# Hcp minibinder: mutant notes

The target is the type VI secretion system tube protein Hcp from Fibrobacterota; the binder is a minibinder.

Target sequence: MAFDAYFKLDGVEGQAEDSKHEKWIQLLSYNHSIANETTGMHSSGGAHMGGRVQHNDIVLAKQIDGTSPMLMLACCQGKSHPTATIELVRAGASGNDAIPYQKIELTDVVIKSVSPVGADGSAFPTETVALTYATIKWTVTKTGKDGKPAGEIVSGWDLKKNTKL

Starting design: GRRRRRLINHFFFLGKLYELEFDADKSTLSEVKKKLEEIGADLSDAEFAAVKADDDDDPDRVSEVTIKKDGVYLTIDLR

This is the structural model for those sequences.
């Protein structure tokens, strides 16, 4: 199953022309990882002991475009953007299937790095962008028997408070 | 008790969405390649780069893998 991925950063207008993501930034890739150290402990009446969760930076890849100097400046300034969103939609979807399959919603987003990567030969120039956040919310849309949306599964975490949303 | 860091990666690459779990304290480039192939990722003609984790007890352990395929980069964080 193929997807298109779009990124919206508050205060930064991209060049996407998709009708539901106008002026978003289309992504070529992203990676997000979360880890927890597990010691596995049982005691009478006790709960499992876990460590504080580790949230790695979200790393995006995108074409170098008009947003590149804006992101570079934001990185130099250490700017905190109130919100950012990553949405995945099914490629070639229309009607109800054009509803995002998955969303990642972030608050207090800081661009940690912008790293242009050279493209010799036939490849277009791209860059990687690493970002941090204060809260994250994951939403996955369930598909019903008729192919229409049948509800959402939502989870979220507040890194500063070390608690669920 | 034995320390284990289960690292859950969600990533989008070449139009597809993937989820993989790594033991971040034991991941090598070979294991990353193997896991990607096991979930059906087409790695033909892909270029790989890795950053060593600087672990004297496991010199092949990596903290990051970068994959380039079809002009697109993906960074897998294993720190």
């Amino acid at each position: 199953m193929a997807f298109d991925a779009y990124f919206k950063l508050d205060g930064v207008e991209g060049q996407a022309e998709d009708s539901k993501h106008e002026k978003w930034i289309q992504l070529l890739s992203y990676n997000h990882s979360i880890a927890n150290e597990t010691t596995g402990m049982h005691s009478s009446g006790g709960a499992h002991m876990g460590g504080r969760v580790q949230h790695n930076d979200i790393v995006l890849a995108k074409q170098i475009d008009g947003t590149s100097p804006m992101l570079m400046l934001a990185c130099c300034q250490g700017k905190s953007h109130p919100t950012a969103t990553i949405e995945l939609v099914r490629a070639g979807a229309s009607g109800n299937d054009a509803i995002p399959y998955q969303k990642i919603e972030l608050t207090d987003v800081v661009i940690k790095s912008v790293s242009p990567v050279g493209a010799d030969g036939s490849a277009f120039p791209t860059e990687t962008v690493a970002l941090t956040y204060a809260t994250i919310k994951w939403t996955v849309t369930k598909t019903g028997k008729d192919g229409k949306p049948a509800g959402e599964i939502v989870s979220g975490w507040d890194l500063k408070k070390n608690t669920k949303l | 008790g034995r320390r284990r860091r289960r690292l859950i990666n969600h990533f989008f690459f070449l139009g597809k969405l993937y989820e993989l779990e790594f033991d971040a304290d034991k991941s090598t480039l070979s294991e990353v390649k193997k896991k990607l192939e096991e979930i059906g990722a087409d790695l033909s003609d892909a270029e790989f780069a890795a950053v060593k984790a600087d672990d004297d007890d496991d010199p092949d352990r990596v903290s990051e893998v970068t994959i380039k395929k079809d002009g697109v980069y993906l960074t897998i964080d294993l720190r």

All structures and binding effects below are computed estimates, and only experiments could confirm them.

## F12M and F13I

Both replacements fell in the binder's first strand. Phe12 packed on target residues Phe3, Ala5, Leu28, Ser29, Tyr30 and Leu88, and its backbone paired with that of Tyr30. Its neighbor Phe13 made only slight contact with Leu28 and Ser29. Methionine went in at 12 and isoleucine at 13.

The mutant ranked far lower than the starting design, which stayed the running best. The model gave no reliable placement for it, so new contacts cannot be read. Losing two aromatic rings at once probably hurt, though the pair doesn't show which loss mattered more.

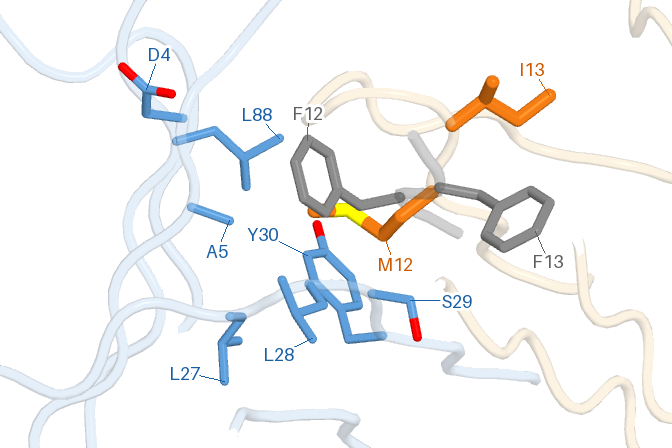
F12M and F13I, old side chains gray and new ones orange, with the mutant laid onto the earlier design's pose beside target residues Asp4, Ala5, Leu27, Leu28, Ser29, Tyr30 and Leu88 in blue. The close-ups each come from a single predicted structure, whose polar contacts are dashed; the text follows the consensus of the predictions, so the two can differ.

## L7F and L74Q

Leu7, in strand 1, packed on the target's Ser33 and Ala35. Leu74, in strand 5, lightly touched Ser29, Tyr30 and Asn31. This mutant put a bulkier phenylalanine at 7 and a polar glutamine at 74.

The pair is predicted to be strongly damaging, and the running best was unchanged. Phe7 kept Ala35 but lost Ser33. Gln74 gained contacts: hydrogen bonds to Ser29 and to the backbone of Tyr30, and packing on Tyr30 and Asn31. Nearby, the binder's Tyr73 lost its backbone hydrogen bond to Ser29. Perhaps the larger ring fitted poorly at 7, or the polar group at 74 cost more than its new bonds returned.

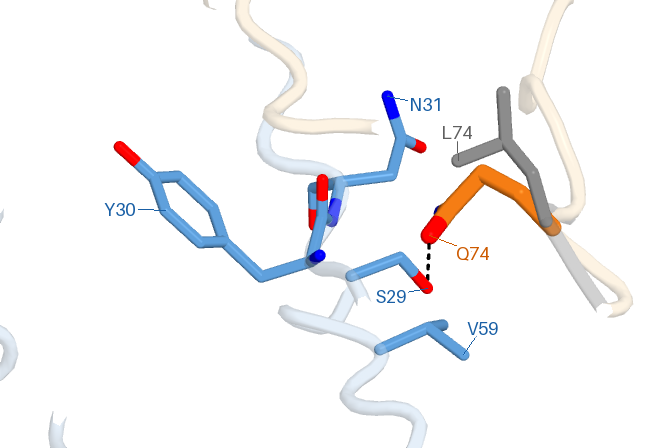
L74Q beside target residues Ser29, Tyr30, Asn31 and Val59.

## F11L and I76S

Phe11 in strand 1 packed on the target's Asn31, which Ile76 in strand 5 only grazed. Leucine replaced the first, serine the second.

By the score, this mutant was neither superior nor inferior to the running best, which was kept. Leu11 still packed on Asn31, and Ser76 still grazed it. Elsewhere Leu74 began packing on Ser29, while Thr75 lost a backbone hydrogen bond to Asn31. Little changed at the edited positions, which fits the even result.

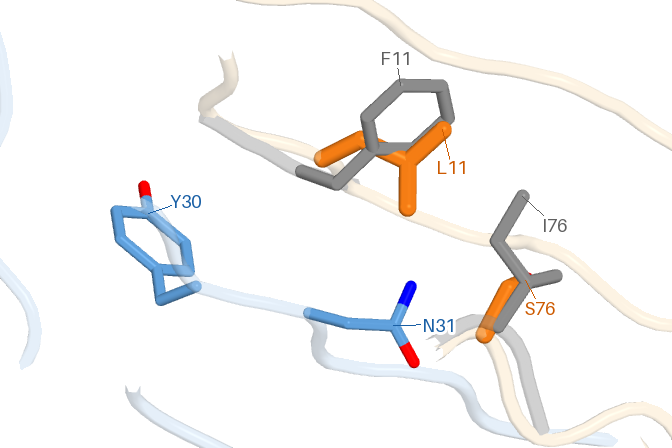
F11L and I76S beside target residues Tyr30 and Asn31.

## R5F and L7Y

These strand 1 neighbors faced different surroundings: Arg5 packed on the target's Glu37 and hydrogen-bonded to Gln54, while Leu7 packed on Ser33 and Ala35. Both became aromatic, phenylalanine at 5 and tyrosine at 7.

The replacements are expected to hurt, so the running best stood. Phe5 packed on Ala35, Glu37 and Gln54, but could not replace the arginine's hydrogen bond. Tyr7 touched Ala35 and Asn56, no longer Ser33. The shift also brought like charges close together, binder Arg3 near target Arg52 and binder Glu47 near target Asp120, and Arg79 lost its backbone bond to Gln54. Losing a positive charge beside Glu37 is one likely cost.

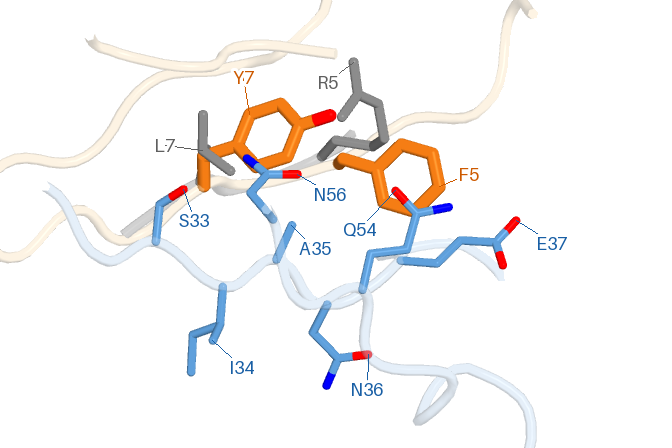
R5F and L7Y beside target residues Ser33, Ile34, Ala35, Asn36, Glu37, Gln54 and Asn56.

## T75V and D77V

In strand 5, Thr75 packed on the target's Val59 and made a backbone hydrogen bond to Asn31. Asp77 packed on Asn56. Valine replaced both.

Together the replacements are predicted to strengthen binding, and this mutant became the running best. Val75 kept Val59 but lost its backbone bond to Asn31; Val77 now made one there and still packed on Asn56. Leu74 also packed on Ser29. Trading a charged and a polar side chain for nonpolar ones may suit this strand, but the two effects were not separated.

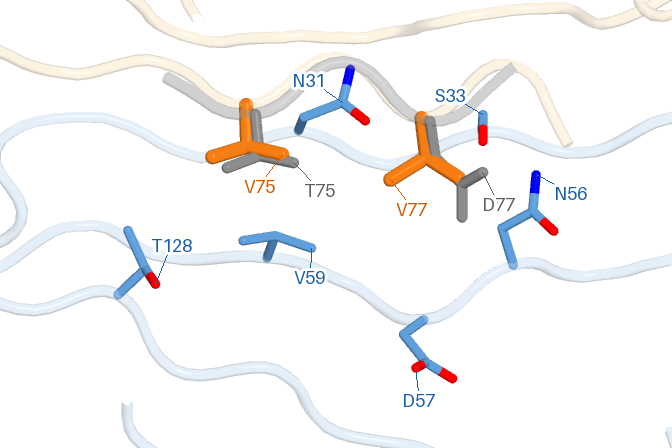
T75V and D77V beside target residues Asn31, Ser33, Asn56, Asp57, Val59 and Thr128.

## R3S and H10N

Arg3, in the loop before strand 1, packed on the target's Glu37, Thr39 and His42 and formed a salt bridge with Glu37. His10, within strand 1, was held by backbone pairing with His32. Serine replaced the arginine and asparagine the histidine.

The mutant ranked higher and was carried forward as the running best. That is surprising at position 3, where Ser3 gave up the salt bridge and only skimmed Thr38 and Thr39. Asn10 kept its backbone pairing, and Val77 gained a backbone bond to Ser33. The contacts don't clearly explain the gain.

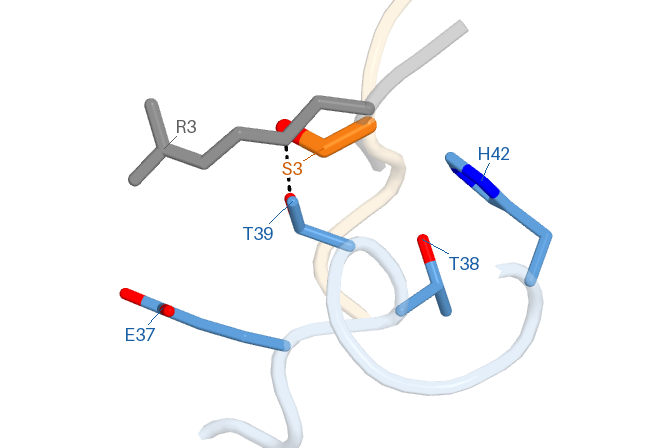
R3S beside target residues Glu37, Thr38, Thr39 and His42.

## N10S and V77D

Here Asn10 was paired through its backbone with the target's His32, and Val77 made backbone bonds to Asn31 and Ser33 while packing on Asn56. Serine went in at 10, and aspartate returned at 77.

The combination is predicted to weaken binding and was not kept. Ser10 held its pairing. Asp77 still packed on Asn56 but lost both backbone partners, and Arg79 lost its backbone bond to Asn56. The restored negative charge is a plausible cause, although N10S may have contributed.

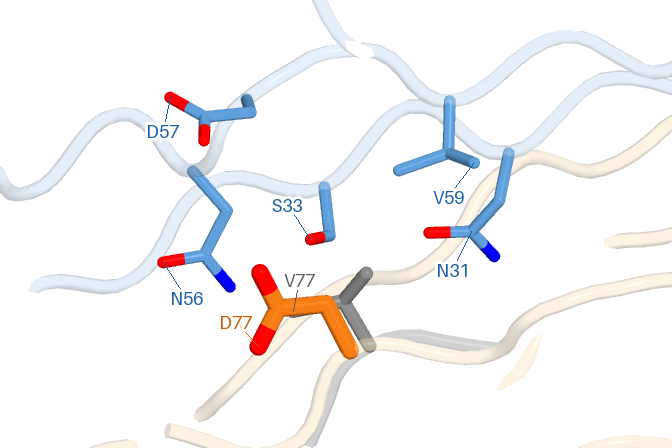
V77D beside target residues Asn31, Ser33, Asn56, Asp57 and Val59.

## S27I and I76L

Ser27 sat in a binder loop with no steady target contact. Ile76, in strand 5, just grazed the target's Asn31. The replacements were isoleucine at 27 and leucine at 76.

This mutant was superior by the score and became the running best. Leu76 now packed on Asn31, and Asn10 gained a backbone hydrogen bond to the same residue, while Phe12 lost contact with Asp4. Ile27 still touched nothing on the target. Leucine's different shape may have reached Asn31 better, but any share owed to S27I is unknown.

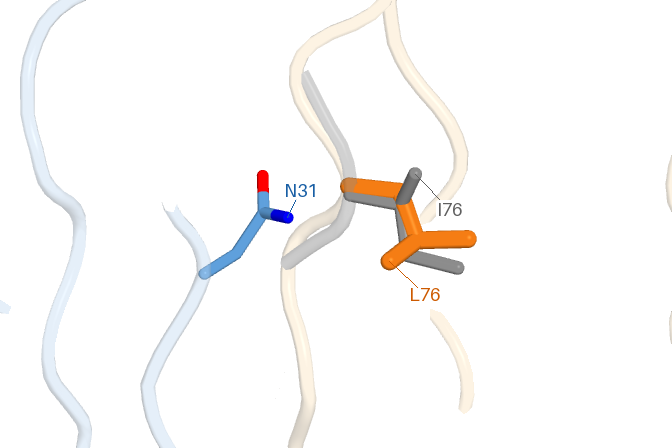
I76L beside target residue Asn31.

## R5N and V77S

Arg5 packed on the target's Glu37 and hydrogen-bonded to Gln54; Val77 packed on Asn56 and made backbone bonds to Asn31 and Ser33. Both gave way to small polar residues, asparagine at 5 and serine at 77.

The mutant ranked lower, leaving the running best in place. Asn5 packed on Asn36 and bonded to the backbone of Glu37, losing Gln54. Ser77 kept Ser33 and Asn56 but not Asn31. Contacts were also lost at Leu7, Asn10 and Arg79. The shorter, uncharged side chain at 5 probably served Glu37 and Gln54 less well.

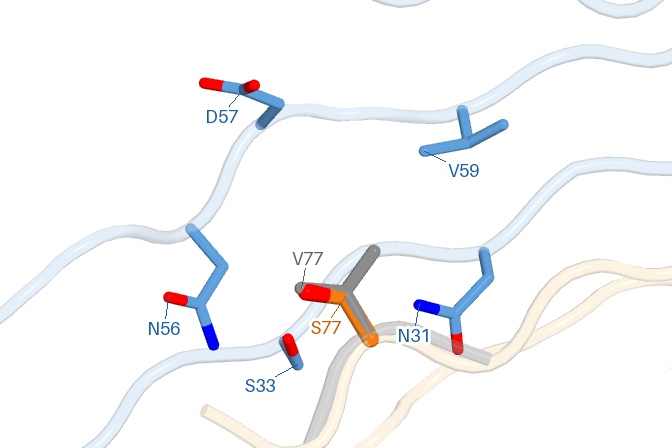
V77S beside target residues Asn31, Ser33, Asn56, Asp57 and Val59.

## R5L and F12M

Arg5 again started from its contacts with Glu37 and Gln54, and Phe12 from its packing on Phe3, Ala5, Leu28, Ser29, Tyr30 and Leu88. Leucine replaced the arginine, and methionine the phenylalanine.

A large drop in rank followed, and the running best remained. No dependable pose emerged, so the new contacts are unknown. The mutant lost both a charge and an aromatic ring, either of which could have hurt.

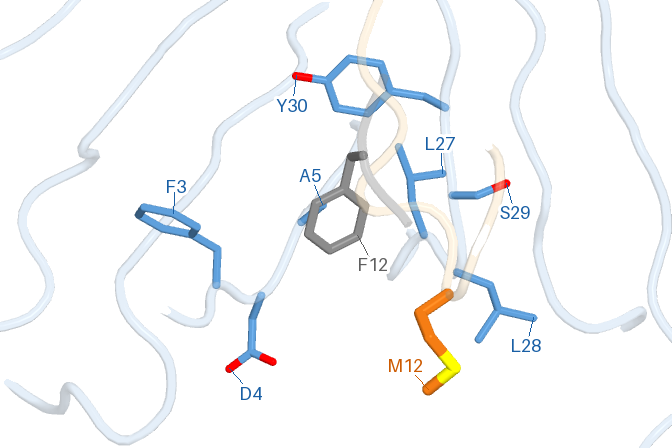
F12M, with the mutant laid onto the earlier design's pose, beside target residues Phe3, Asp4, Ala5, Leu27, Leu28, Ser29 and Tyr30.

## Y73G and V77M

Tyr73, in strand 5, packed on the target's Val117, and its side chain hydrogen-bonded to the backbone of Gly118; its own backbone bonded to Ser29. Val77 had its usual contacts with Asn31, Ser33 and Asn56. Glycine replaced the tyrosine and methionine the valine.

The pair is predicted to be tolerated, with no clear change in rank, so the running best was kept. Gly73 retained only the backbone bond. The binder's Lys68 took over contact with Val117 and the Gly118 backbone, which may have offset the missing side chain. Met77 kept the valine's contacts and added Val59 and a backbone bond to Asn56.

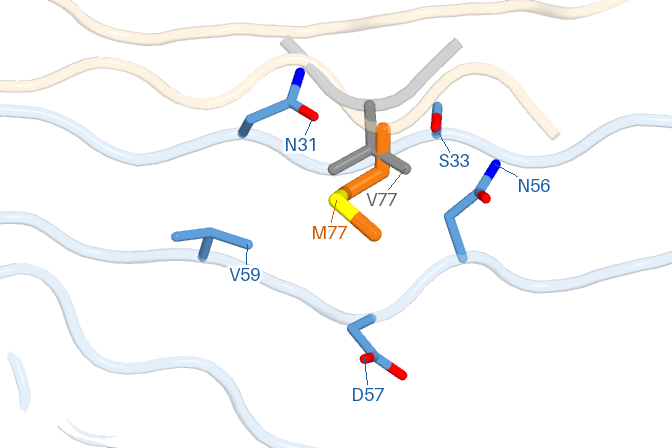
V77M beside target residues Asn31, Ser33, Asn56, Asp57 and Val59.

## L7M and V77D

Leu7 packed on the target's Ser33 and Ala35, and Val77 on Asn56, with backbone bonds to Asn31 and Ser33. Methionine was placed at 7 and aspartate at 77.

The mutant is expected to hurt binding badly, and the running best did not change. Its pose was too uncertain to show what the new residues touched. The charge at 77 is again a likely contributor; what the mild change at 7 added cannot be told.

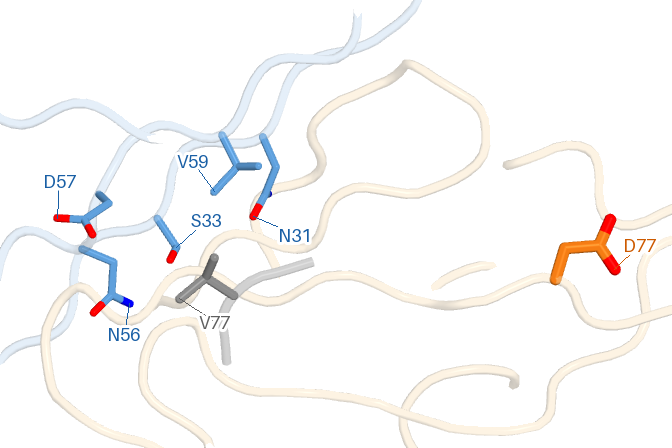
V77D, with the mutant laid onto the earlier design's pose, beside target residues Asn31, Ser33, Asn56, Asp57 and Val59.

## R6F and R79Y

Arg6, in strand 1, met the target through backbone pairing with Asn36. Arg79, at the binder's end, made backbone bonds to Gln54 and Asn56. Phenylalanine and tyrosine took their places.

The replacements ranked lower than the running best, which was retained. Phe6 kept its pairing. Tyr79 kept the bond to Gln54 and packed on Asn56, but lost its backbone bond there; Tyr73 newly packed on Thr126. These modest shifts don't settle why the score fell.

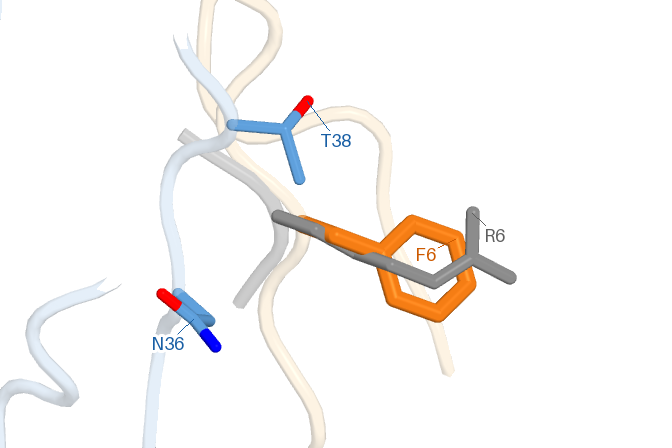
R6F beside target residues Asn36 and Thr38.

## G1A and L7K

Gly1, in the opening loop, had no steady target contact, whereas Leu7 packed on Ser33 and Ala35. Alanine and lysine were the replacements.

This pair is predicted to be severely damaging, and the running best held. Ala1 still made no steady contact. Lys7 kept Ala35 but lost Ser33, and target bonds disappeared at Arg5, Arg6 and Arg79. A positive charge where a nonpolar side chain had packed is the likely problem.

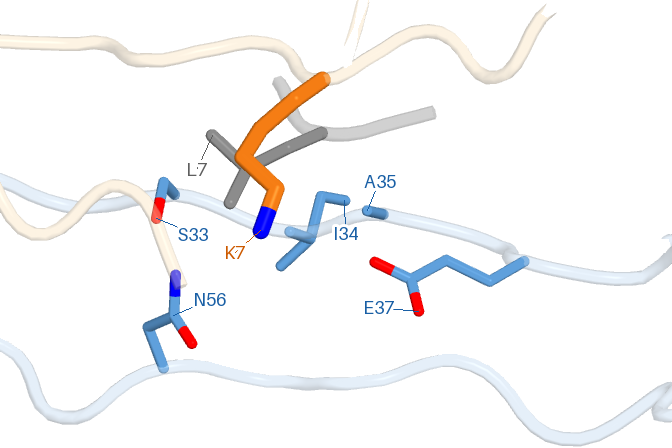
L7K beside target residues Ser33, Ile34, Ala35, Glu37 and Asn56.

## G15A and R79E

Gly15, in the loop after strand 1, paired through its backbone with the target's Phe3. Arg79 made backbone bonds to Gln54 and Asn56. The mutant carried alanine at 15 and glutamate at 79.

It ranked far lower, and the running best stayed. With no trustworthy pose, its contacts cannot be compared. Added bulk at 15 or reversed charge at 79 might be responsible.

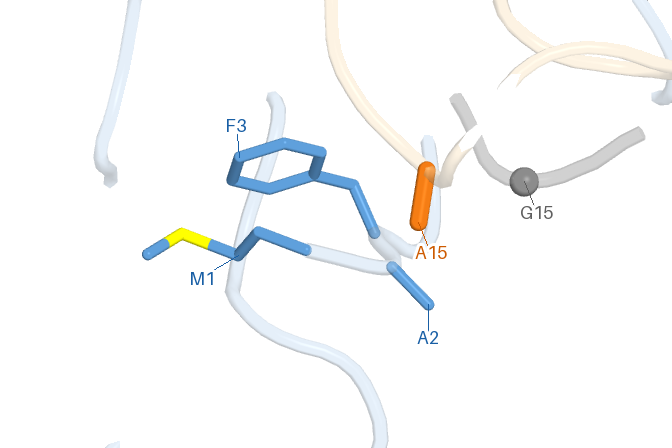
G15A, with the mutant laid onto the earlier design's pose, beside target residues Met1, Ala2 and Phe3.

## F12L and L76R

Phe12 held its broad packing around Phe3, Leu28, Tyr30 and Leu88, while Leu76 packed on Asn31. Leucine replaced the phenylalanine, and arginine the leucine.

Binding is predicted to weaken greatly, so the running best was unchanged. The model could not place this mutant confidently either. Leucine lacks the aromatic ring, and arginine brings charge to a nonpolar position; both may have mattered.

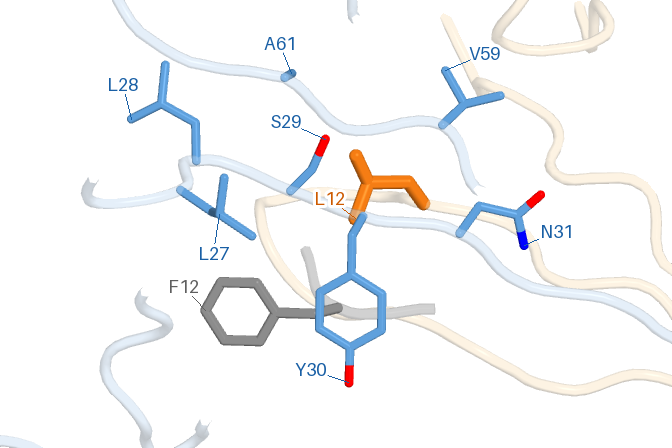
F12L, with the mutant laid onto the earlier design's pose, beside target residues Leu27, Leu28, Ser29, Tyr30, Asn31, Val59 and Ala61.

## S3F and L74E

In the running best, Ser3 hydrogen-bonded to and packed on the target's Glu37, and Leu74 packed on Ser29. Phenylalanine replaced the serine, and glutamate the leucine.

The score fell steeply, and the mutant was not carried forward. Phe3 still packed on Glu37, without the hydrogen bond. Glu74 bonded to Ser29 and the backbone of Asn31 and packed on Ser29, Tyr30 and Asn31, yet Val75, Val77 and Arg79 each lost a target contact. The new charge may have cost more than its bonds repaid.

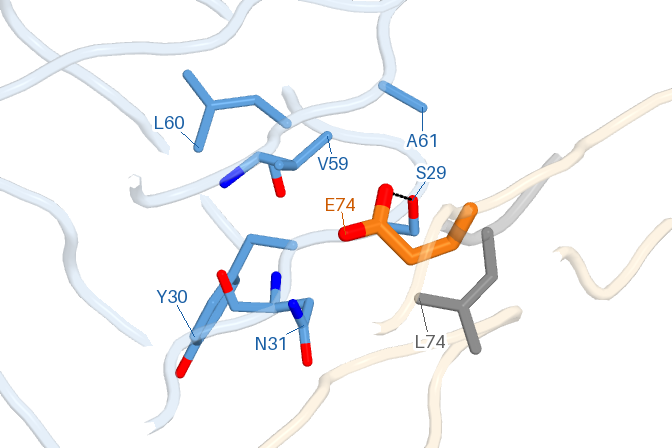
L74E beside target residues Ser29, Tyr30, Asn31, Val59, Leu60 and Ala61.

## The overall best

The best design was the S27I and I76L mutant, which also carried R3S, H10N, T75V and D77V. It is predicted to bind far better than the starting design.

Final design: GRSRRRLINNFFFLGKLYELEFDADKITLSEVKKKLEEIGADLSDAEFAAVKADDDDDPDRVSEVTIKKDGVYLVLVLR

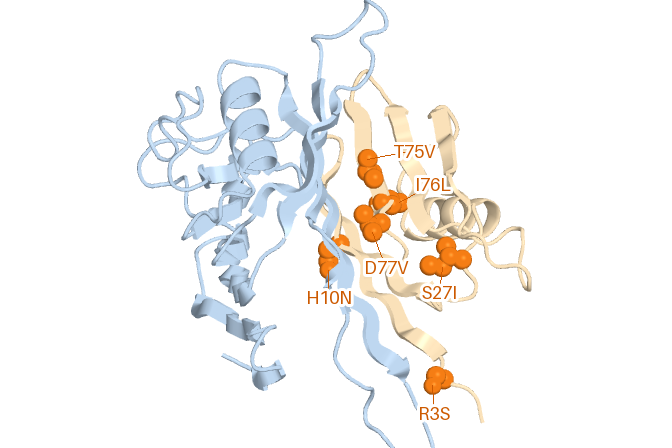
The whole final complex, target pale blue and binder pale orange, with the side chains that differ from the start as orange spheres.

## What this target wants from a binder

The predictions favor a binder whose first strand pairs along target residues 30 to 38, with its fifth strand adding contacts around Ser29, Asn31, Asn56 and Val59. At 12, they favor phenylalanine against Phe3, Leu28, Tyr30 and Leu88: methionine and leucine both came with large losses, always alongside another edit. Leucine is favored at 7, where phenylalanine, tyrosine, methionine and lysine all sat in lower-ranked mutants. Arginine looks best at 5, near Glu37 and Gln54, though its replacements were never tested alone.

In strand 5, a nonpolar residue is the safer choice at 74, since glutamine and glutamate gained bonds in mutants that still ranked far lower. At 77, valine is favored and methionine looked tolerable, while aspartate and serine appeared only in weaker mutants once valine was in place. Leucine at 76 came with a gain, serine was tolerated in an earlier background, and arginine is best avoided.

Position 3 did not need its salt bridge: serine accompanied a gain, and phenylalanine a large loss. Keeping Gly15 is prudent, but its only test also reversed the charge at 79. The broader lesson is that an added hydrogen bond does not guarantee a better predicted binder, especially when it puts a polar or charged group where a nonpolar one had packed.